Substitutions in a minibinder against an acyl-CoA thioesterase

The starting design is a 64-residue minibinder that lays its third strand alongside a strand of the target, an acyl-CoA thioesterase from Acidobacteriota. All structures and outcomes here are computed predictions, untested by experiment.

Target sequence: MNGMTGTAVNAVGGEVPASEIEVEVRYKETDQMGVVHHSNYLVWFELARTHHCRVAGMAYRKIEDEGYWLMVTGVQLKYRGGARYGDRVRVVCWLDRLKSRAMSFGYRVEVDERVLVEGRTDHVWVDKASGNHCRMPEVVVPIFRSMEGQKQA

Starting binder: MVRIRLLEDGTVEIEYPPKPGYKMVIIVDKELLSPEEIRHIVENGFVNMTEENKKIVLDFLLSQ

Backbone model:
């Protein structure tokens, strides 16, 4: 799938494919001083993660159609600065860690060449019918493994 | 329940559950952020944190 625009270093030091989206900061996304509200970064992460899955070959809707949720259980944000009204923001996304029942995505929020926010979202698989945590569905395994990049011999 | 920790690299980690089963971790690098930026982060960046707990976090961040 074409659409991965670069690479990132994952939680264990491996180089993995990365994608990016561009978001223009809108007035309603800022406070009175033009600084982006924190909740908007979480929306941007969701958009970037959805895009990352899509360019890897899986629309998020297909996961739900198969009867599963990839549910967020945690978020980590490290603030280095803030985006402002009118900024063109790049959100870089990669698969940070993959386990049989869980995964994490990594994010970098950049304006020009400056990193403003670093992020991570933690996720677990949930079977919609039972509401229970479950293993990653077999149908999506090849797609998420493709996000891990090439393993060294 | 808000937990505040000073990390080895000098950054401050704030951990809290904005809702049951969900963990939010905010890391503030005080060396890179002005007091004004820190106030904006605390005022706008802690989803579902009470105003009382935001005050505690802000006081910690600005006193260090």
């Amino acid at each position: 799938m074409n659409g991965m625009t670069g690479t990132a270093v994952n939680a264990v030091g491996g180089e993995v494919p990365a994608s990016e989206i561009e978001v223009e900061v809108r007035y309603k996304e800022t406070d009175q001083m033009g600084v982006v509200h924190h909740s908007n970064y979480l929306v941007w992460f969701e958009l970037a993660r959805t895009h990352h899955c899509r360019v890897a070959g899986m629309a998020y809707r297909k996961i739900e159609d198969e009867g599963y949720w990839l549910m967020v259980t945690g978020v980590q944000l490290k603030y280095r600065g803030g985006a402002r009204y009118g900024d063109r923001v790049r959100v870089v996304c990669w698969l940070d860690r993959l386990k049989s029942r869980a995964m994490s995505f990594g994010y970098r929020v950049e304006v020009d060449e400056r990193v403003l926010v670093e992020g991570r979202t933690d996720h677990v698989w949930v079977d919609k019918a039972s509401g229970n945590h479950c293993r990653m569905p077999e149908v999506v395994v090849p797609i998420f493994r493709s996000m891990e990049g090439q393993k060294q011999a | 329940m808000v937990r505040i920790r000073l990390l080895e690299d000098g950054t401050v980690e704030i951990e809290y559950p904005p809702k049951p089963g969900y963990k939010m971790v905010i890391i503030v690098d005080k060396e890179l952020l002005s007091p004004e930026e820190i106030r904006h982060i605390v005022e706008n960046g802690f989803v579902n944190m009470t105003e009382e707990n935001k005050k505690i976090v802000l006081d910690f961040l600005l006193s260090q």

Binder Lys23, Val25 and Ile27 form backbone hydrogen bonds along the target from Thr73 to Tyr79. Just before this strand, binder Tyr22 rests on target Val72 and Val75. After it, a loop and the first helix reach target Met33, His37, His38 and the stretch from Tyr79 to Gly81. Each variant is built from the working design, meaning the best so far, and compared with it.

Were the binder to take on E37M+G45A, predicted binding would improve. In the first helix, Glu37 has no steady contact, whereas methionine reaches target Val35. Ala45 keeps the glycine's backbone hydrogen bond to target His38 and adds a methyl group against that residue. Added nonpolar contact and alanine's preference for helices could both help, though the substitutions are not tested apart. Both enter the working design.

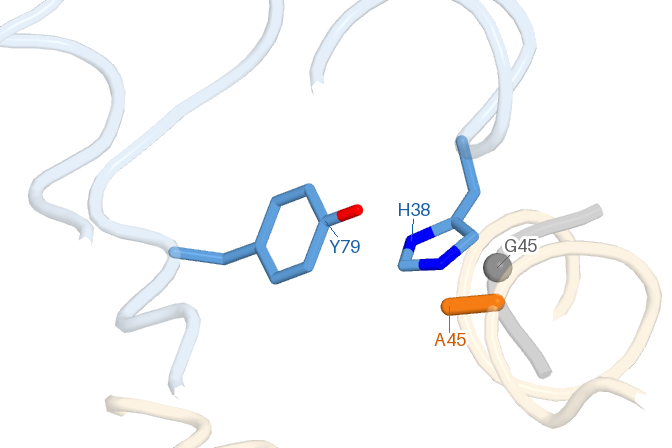
G45A beside target His38 and Tyr79, with the old side chain gray, the new one orange and target residues blue. Dashes in these pictures mark polar contacts in a single prediction; some don't hold up in repeat predictions, and the text doesn't count them.

For L33D+H40I+I41Y, the predicted effect is strongly unfavorable. Beforehand, binder Leu33 lies against target Arg80 and Gly81, His40 hydrogen-bonds to target Asp31, and Ile41 meets target Tyr79. The variant cannot be placed reliably, so its contacts are unknown. It puts a charge in place of a nonpolar group, removes a hydrogen-bonding side chain and adds bulk, any of which might hurt.

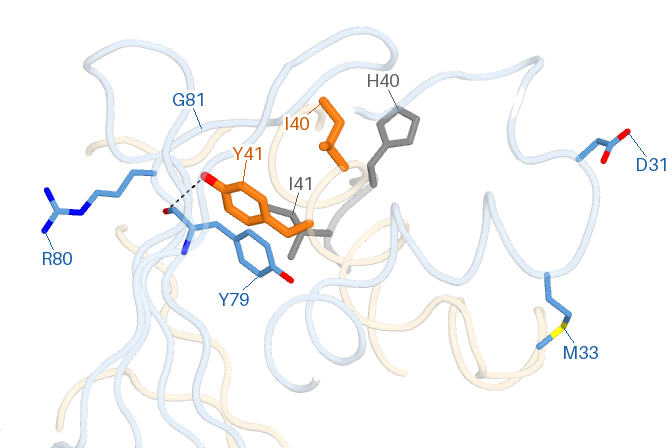
I41Y and H40I near target Asp31, Met33, Tyr79, Arg80 and Gly81.

The K23A+L33Y+I41V variant is predicted to be a far weaker binder, and it too has no trustworthy placement. Alanine could in principle keep Lys23's backbone bonds to target Thr73 and Val75. That casts some suspicion on the larger residue at 33 and the smaller one at 41, near target Tyr79.

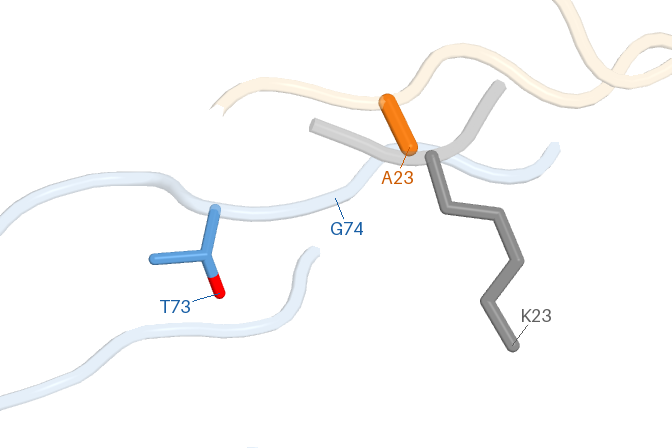
K23A beside target Thr73 and Gly74.

With Y22M+E36W, predicted binding would stay about the same. Methionine only grazes target Val72, Thr73 and Val75, where the binder's tyrosine sits snugly, and Trp36 gives up the glutamate's contact with target Met33. The contacts don't explain why these losses cost so little. The working design is unchanged.

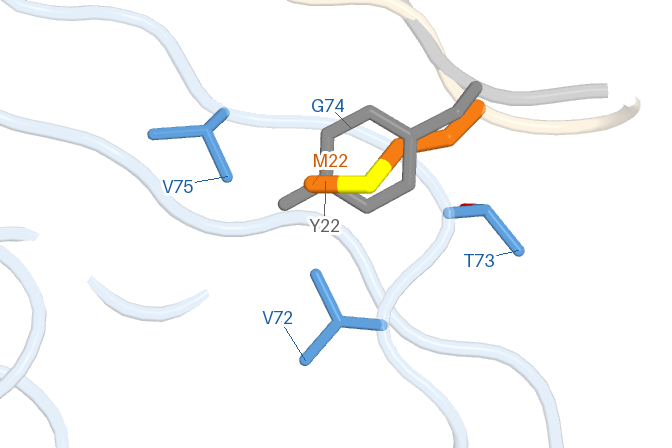
Y22M beside target Val72, Thr73, Gly74 and Val75.

The modelled effect of V25I+E36D+N44I is a large loss. Ile25 keeps the valine's strand bonds and its contact with target Gln76, while the shorter Asp36 no longer reaches target Met33. Ile44 engages target His37 and His38 more than the asparagine does, but binder Ala45 loses its bond to His38. The helix may be shifting unfavorably, though no single culprit emerges.

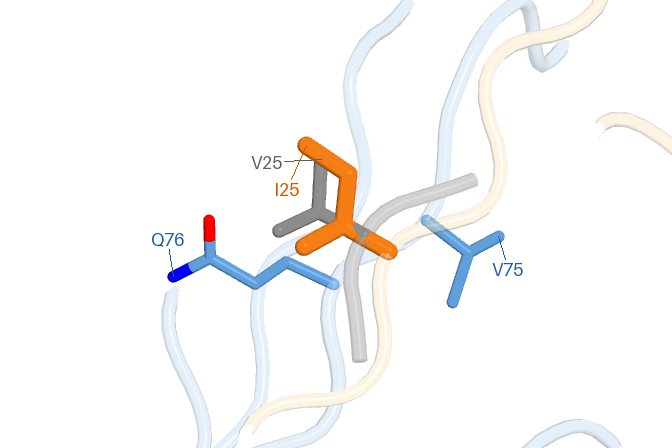
V25I beside target Val75 and Gln76.

The K23S+M24Q variant is the stronger predicted binder. Both strand positions keep their roles, with Ser23 bonding through its backbone to target Thr73 and Val75, and Gln24 resting on Val75. Elsewhere, binder Tyr22 gains target Gly74, Met37 gains target Gly82 and Asn44 settles against target His37, although Ala45 loses its hydrogen bond. The benefit may come from slightly better seating overall. Both substitutions are carried forward.

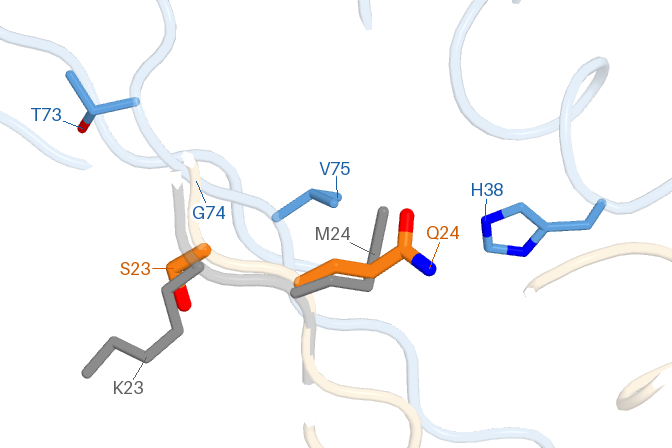
K23S and M24Q with target His38, Thr73, Gly74 and Val75.

Adding T11Q+Y22T+D29Q would sharply reduce predicted binding. Binder Gln11 gains a hydrogen bond to target Lys78, but Asp9 loses its salt bridge to that lysine. Gln29 keeps a backbone bond to target Tyr79 but lacks the aspartate's salt bridge to target Arg80. Thr22 merely brushes target Thr73, where tyrosine covers Val72 through Val75. One new hydrogen bond seems a poor trade for that coverage and charge pairing.

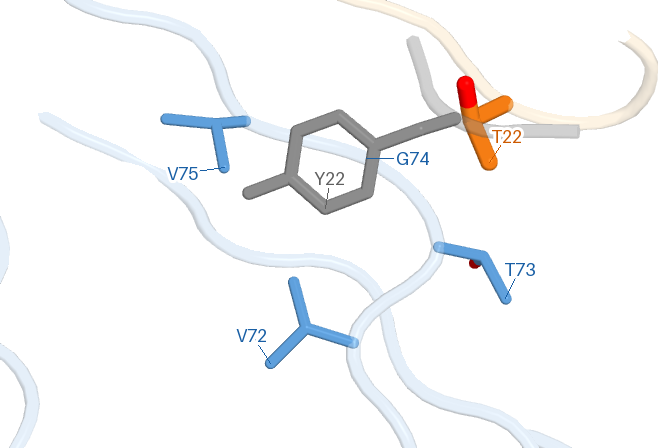
Y22T beside target Val72 through Val75.

For S23D+I26F, the computed effect is strongly unfavorable. Asp23 keeps the strand bonds, and Phe26 touches target His38 and Leu77 as well as the isoleucine's partner, Tyr79. Binder Ala45 regains its hydrogen bond, yet the contacts that Tyr22, Met37 and Asn44 gained with K23S+M24Q disappear. The larger ring may prop the binder out of position, or aspartate may suit the strand poorly.

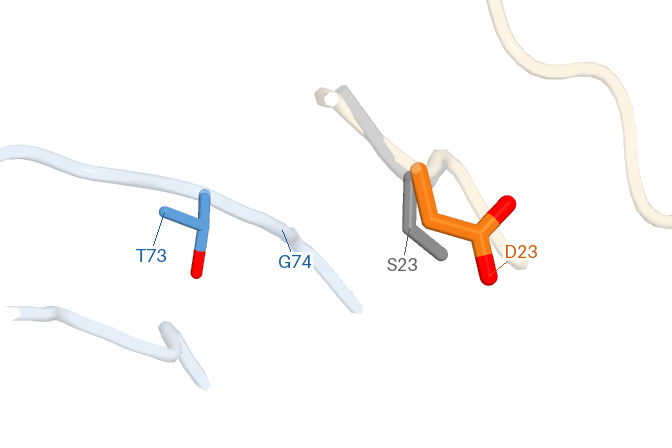
S23D beside target Thr73 and Gly74.

The G21N+Q24E+I41L variant is expected to bind far more weakly. Binder loop position 21 hardly meets target Thr73 either way, and Leu41 still contacts target Tyr79. Glu24 trades contact with target Val75 for a hydrogen bond to target His38. Meanwhile binder His40 loses its bond to the backbone of target Val36, and Met37 leaves target Gly82, suggesting a disturbed helix.

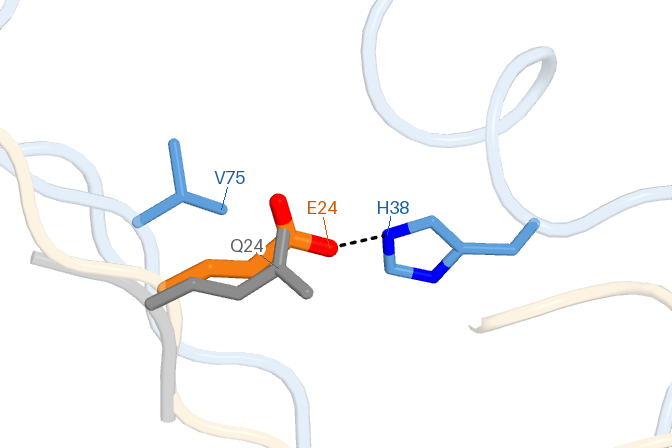
Q24E with target His38 and Val75.

Were the binder to take on Y22L+S23H+I41M, predicted binding would fall steeply, with no dependable bound arrangement to inspect. The substitutions remove the ring covering target Val72 through Val75, enlarge a strand residue beside target Thr73, and put a flexible chain where isoleucine meets target Tyr79. Disturbing both ends of the interface may be too much.

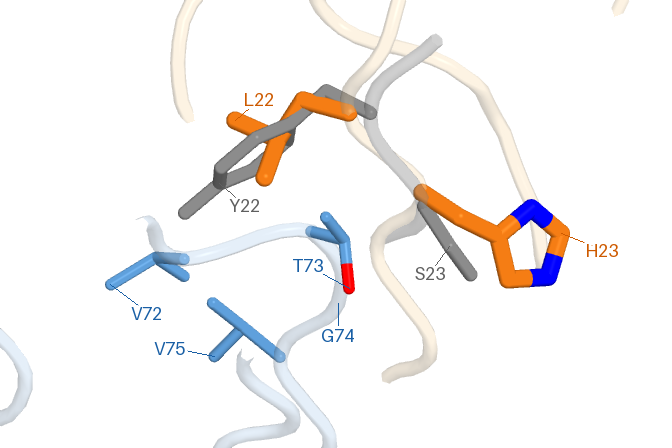
Y22L and S23H beside target Val72 through Val75.

The predicted effect of H40S+L62F is unfavorable. Binder position 62, in the second helix, has no steady target contact before or after. His40 hydrogen-bonds to target Asp31 and the backbone of Val36, and leans on Asp31 and Val35. Serine keeps only the Asp31 bond, presumably because it is too short to span the site.

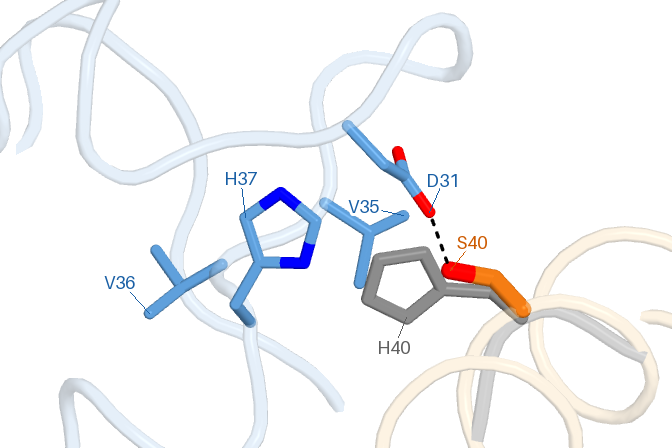
H40S with target Asp31, Val35, Val36 and His37.

The E15A+H40S variant is also a weaker predicted binder. Position 15, in the binder's second strand, stays clear of the target. Ser40 again keeps only the Asp31 bond, and binder Gln24 slips off target Val75. A loss alongside two different noncontacting substitutions points to H40S as the likely cause.

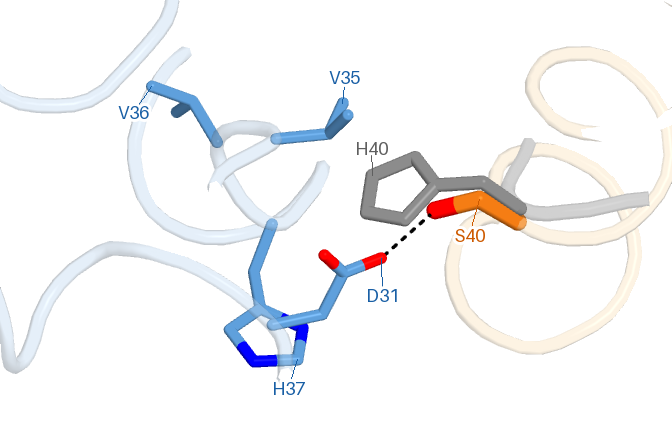
H40S, here from E15A+H40S, with target Asp31, Val35, Val36 and His37.

With V25S+L33I, predicted binding would decline. Ser25 keeps the backbone pairing and hydrogen-bonds to target Gln76, as does binder Glu13, while Ile33 keeps the leucine's partners. However, binder Tyr22 and Gln24 both leave target Val75, and Met37 leaves target Gly82. Valine favors strands more than serine does, so this edge may be loosening despite the new polar bonds.

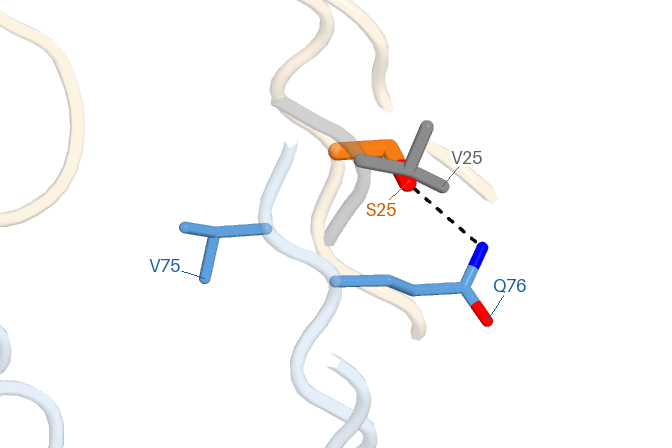
V25S beside target Val75 and Gln76.

For D9E+M37Y+H40E, the modelled effect is unfavorable. Tyr37 adds contacts with target Tyr79 and Gly81, including a hydrogen bond to the glycine's backbone. But Glu9 loses the salt bridge to target Lys78, binder Asn44 leaves target His37, and Glu40 replaces the histidine's hydrogen bonds with a negative charge near target Asp31. Repulsion there could well mask any benefit from the tyrosine.

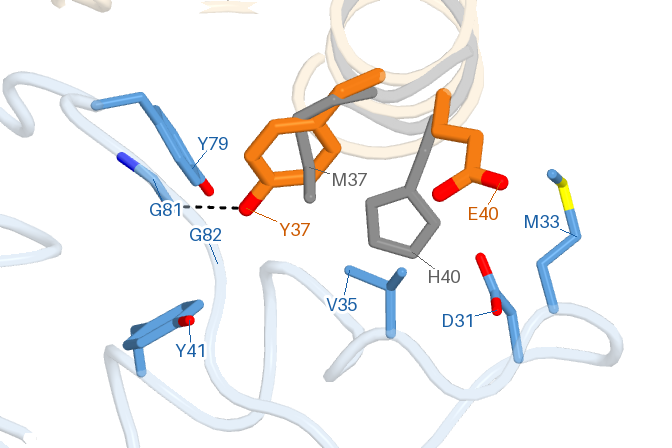
M37Y and H40E with target residues including Asp31, Val35, Tyr79, Gly81 and Gly82.

The I41L+N44K variant is predicted to bind more weakly. Leu41 still meets target Tyr79, though binder Leu33 loses target Gly81. Lys44 lies against target His37 but lacks the asparagine's hydrogen bond to it. Either the missing bond or the leucine's different branching could be responsible.

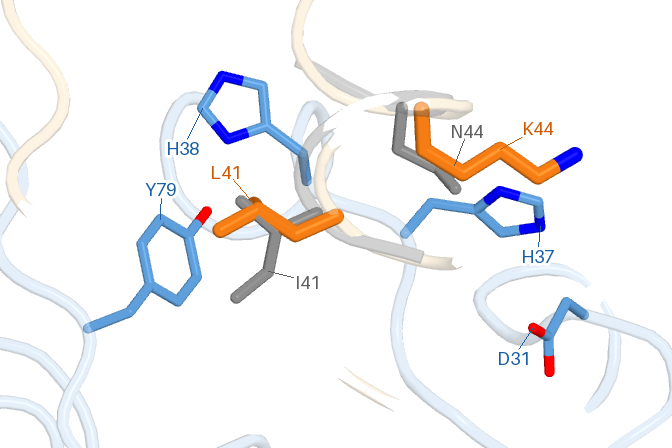
N44K and I41L with target Asp31, His37, His38 and Tyr79.

Introducing I27W+L33F would cause a large predicted loss. Trp27 keeps the strand bonds and adds contact with target Leu77, Phe33 keeps the leucine's partners, and binder Ile41 now reaches target His38. However, binder Asp9 loses its salt bridge to target Lys78, Val25 leaves target Gln76, and Met37 leaves target Gly82. The aromatic rings seem to displace their neighbors.

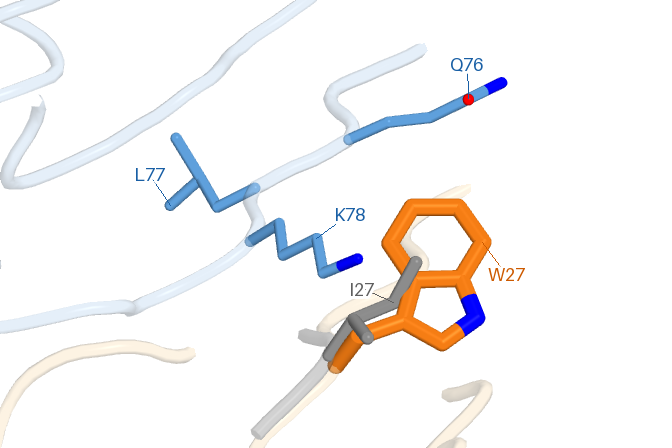
I27W beside target Gln76, Leu77 and Lys78.

The computed effect of Y22E+A45G is unfavorable. Of the tyrosine's partners, Glu22 retains only target Thr73, and binder Gln24 loses target Val75. Gly45 recovers the backbone bond to target His38 but gives up the methyl contact. Both substitutions strip nonpolar surface from the interface, which plausibly accounts for the loss.

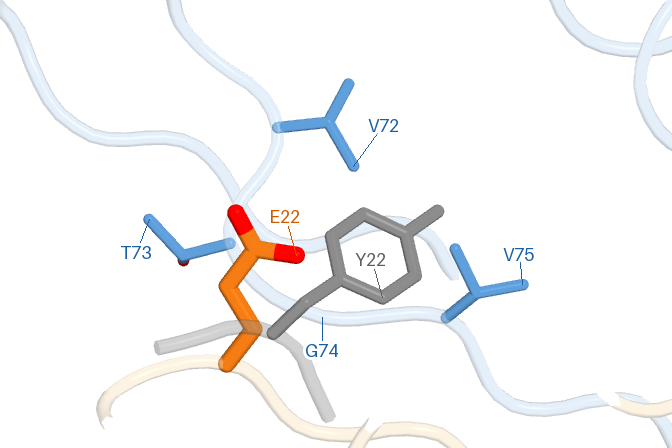
Y22E beside target Val72 through Val75.

The L6K+T50S+L61I variant is the stronger predicted binder. These positions lie in the binder's first strand, a loop and the second helix, and none steadily touches the target before or after. Binder Asp29 even loses its backbone bond to target Tyr79, and Met37 loses target Gly82. The contacts don't explain the gain, which might arise within the binder's own fold. All three join the working design.

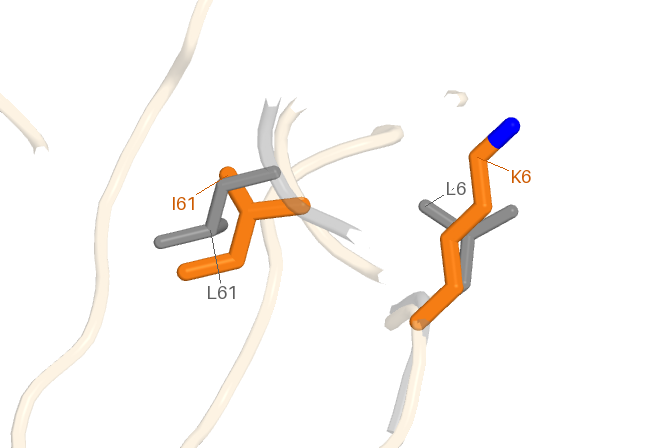
L6K and L61I, with no target residue close enough to draw.

Were the binder to take on D9A+S23A+E36Q, predicted binding would weaken. Ala23 preserves the backbone bonds, and Gln36 still touches target Met33. Ala9 cannot form the salt bridge to target Lys78, which is the clearest change and the likeliest cause, although it is not isolated.

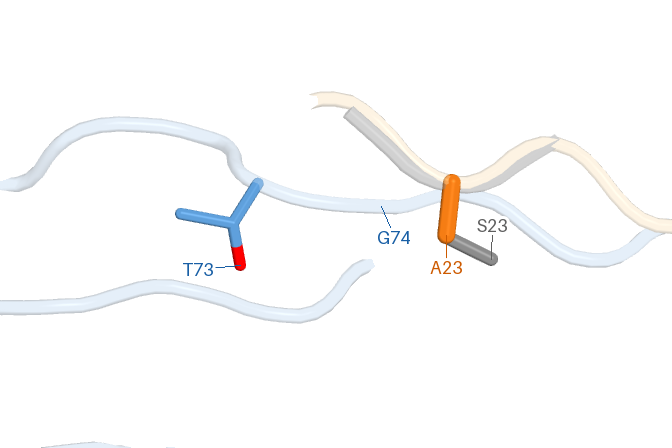
S23A beside target Thr73 and Gly74.

The best design overall carries L6K+K23S+M24Q+E37M+G45A+T50S+L61I. It is predicted to bind far better than the start, and its interface is modelled with confidence.

Final binder: MVRIRKLEDGTVEIEYPPKPGYSQVIIVDKELLSPEMIRHIVENAFVNMSEENKKIVLDFILSQ

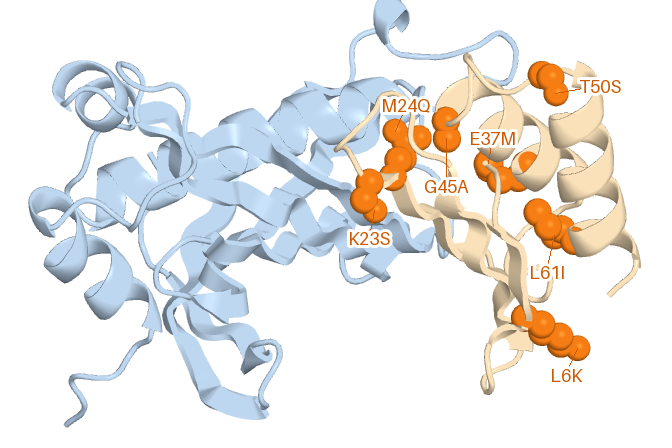
The final complex, with the target pale blue, the binder pale orange and side chains that differ from the start as orange spheres.

Against this target, the predictions favor a strand whose backbone pairs with target Thr73, Val75, Leu77 and Tyr79 through binder positions 23, 25 and 27. The preferred side chains are modest in size: Ser23 and Gln24, followed by the branched, nonpolar Val25, Ile26 and Ile27. Tyr22 covers target Val72 through Val75, though a variant with methionine there holds level. Binder Asp9 supplies a negative charge for target Lys78, and every variant that loses this salt bridge fares worse.

Beyond the strand, the predictions favor binder Leu33 and Ile41 around target Tyr79, Met37 against target Val35, and a small Ala45 against target His38. Polar partners are preferred at binder His40, which bonds to target Asp31, and Asn44, which bonds to target His37. Most of these preferences come from combined substitutions, with His40 the best supported.

The predictions discourage bulky aromatics at binder positions 26, 27 and 33, a short or acidic residue at 40, and replacing Ile41. They also warn against judging a substitution by its new contacts alone, since several variants gain locally while losing contacts elsewhere and come out worse.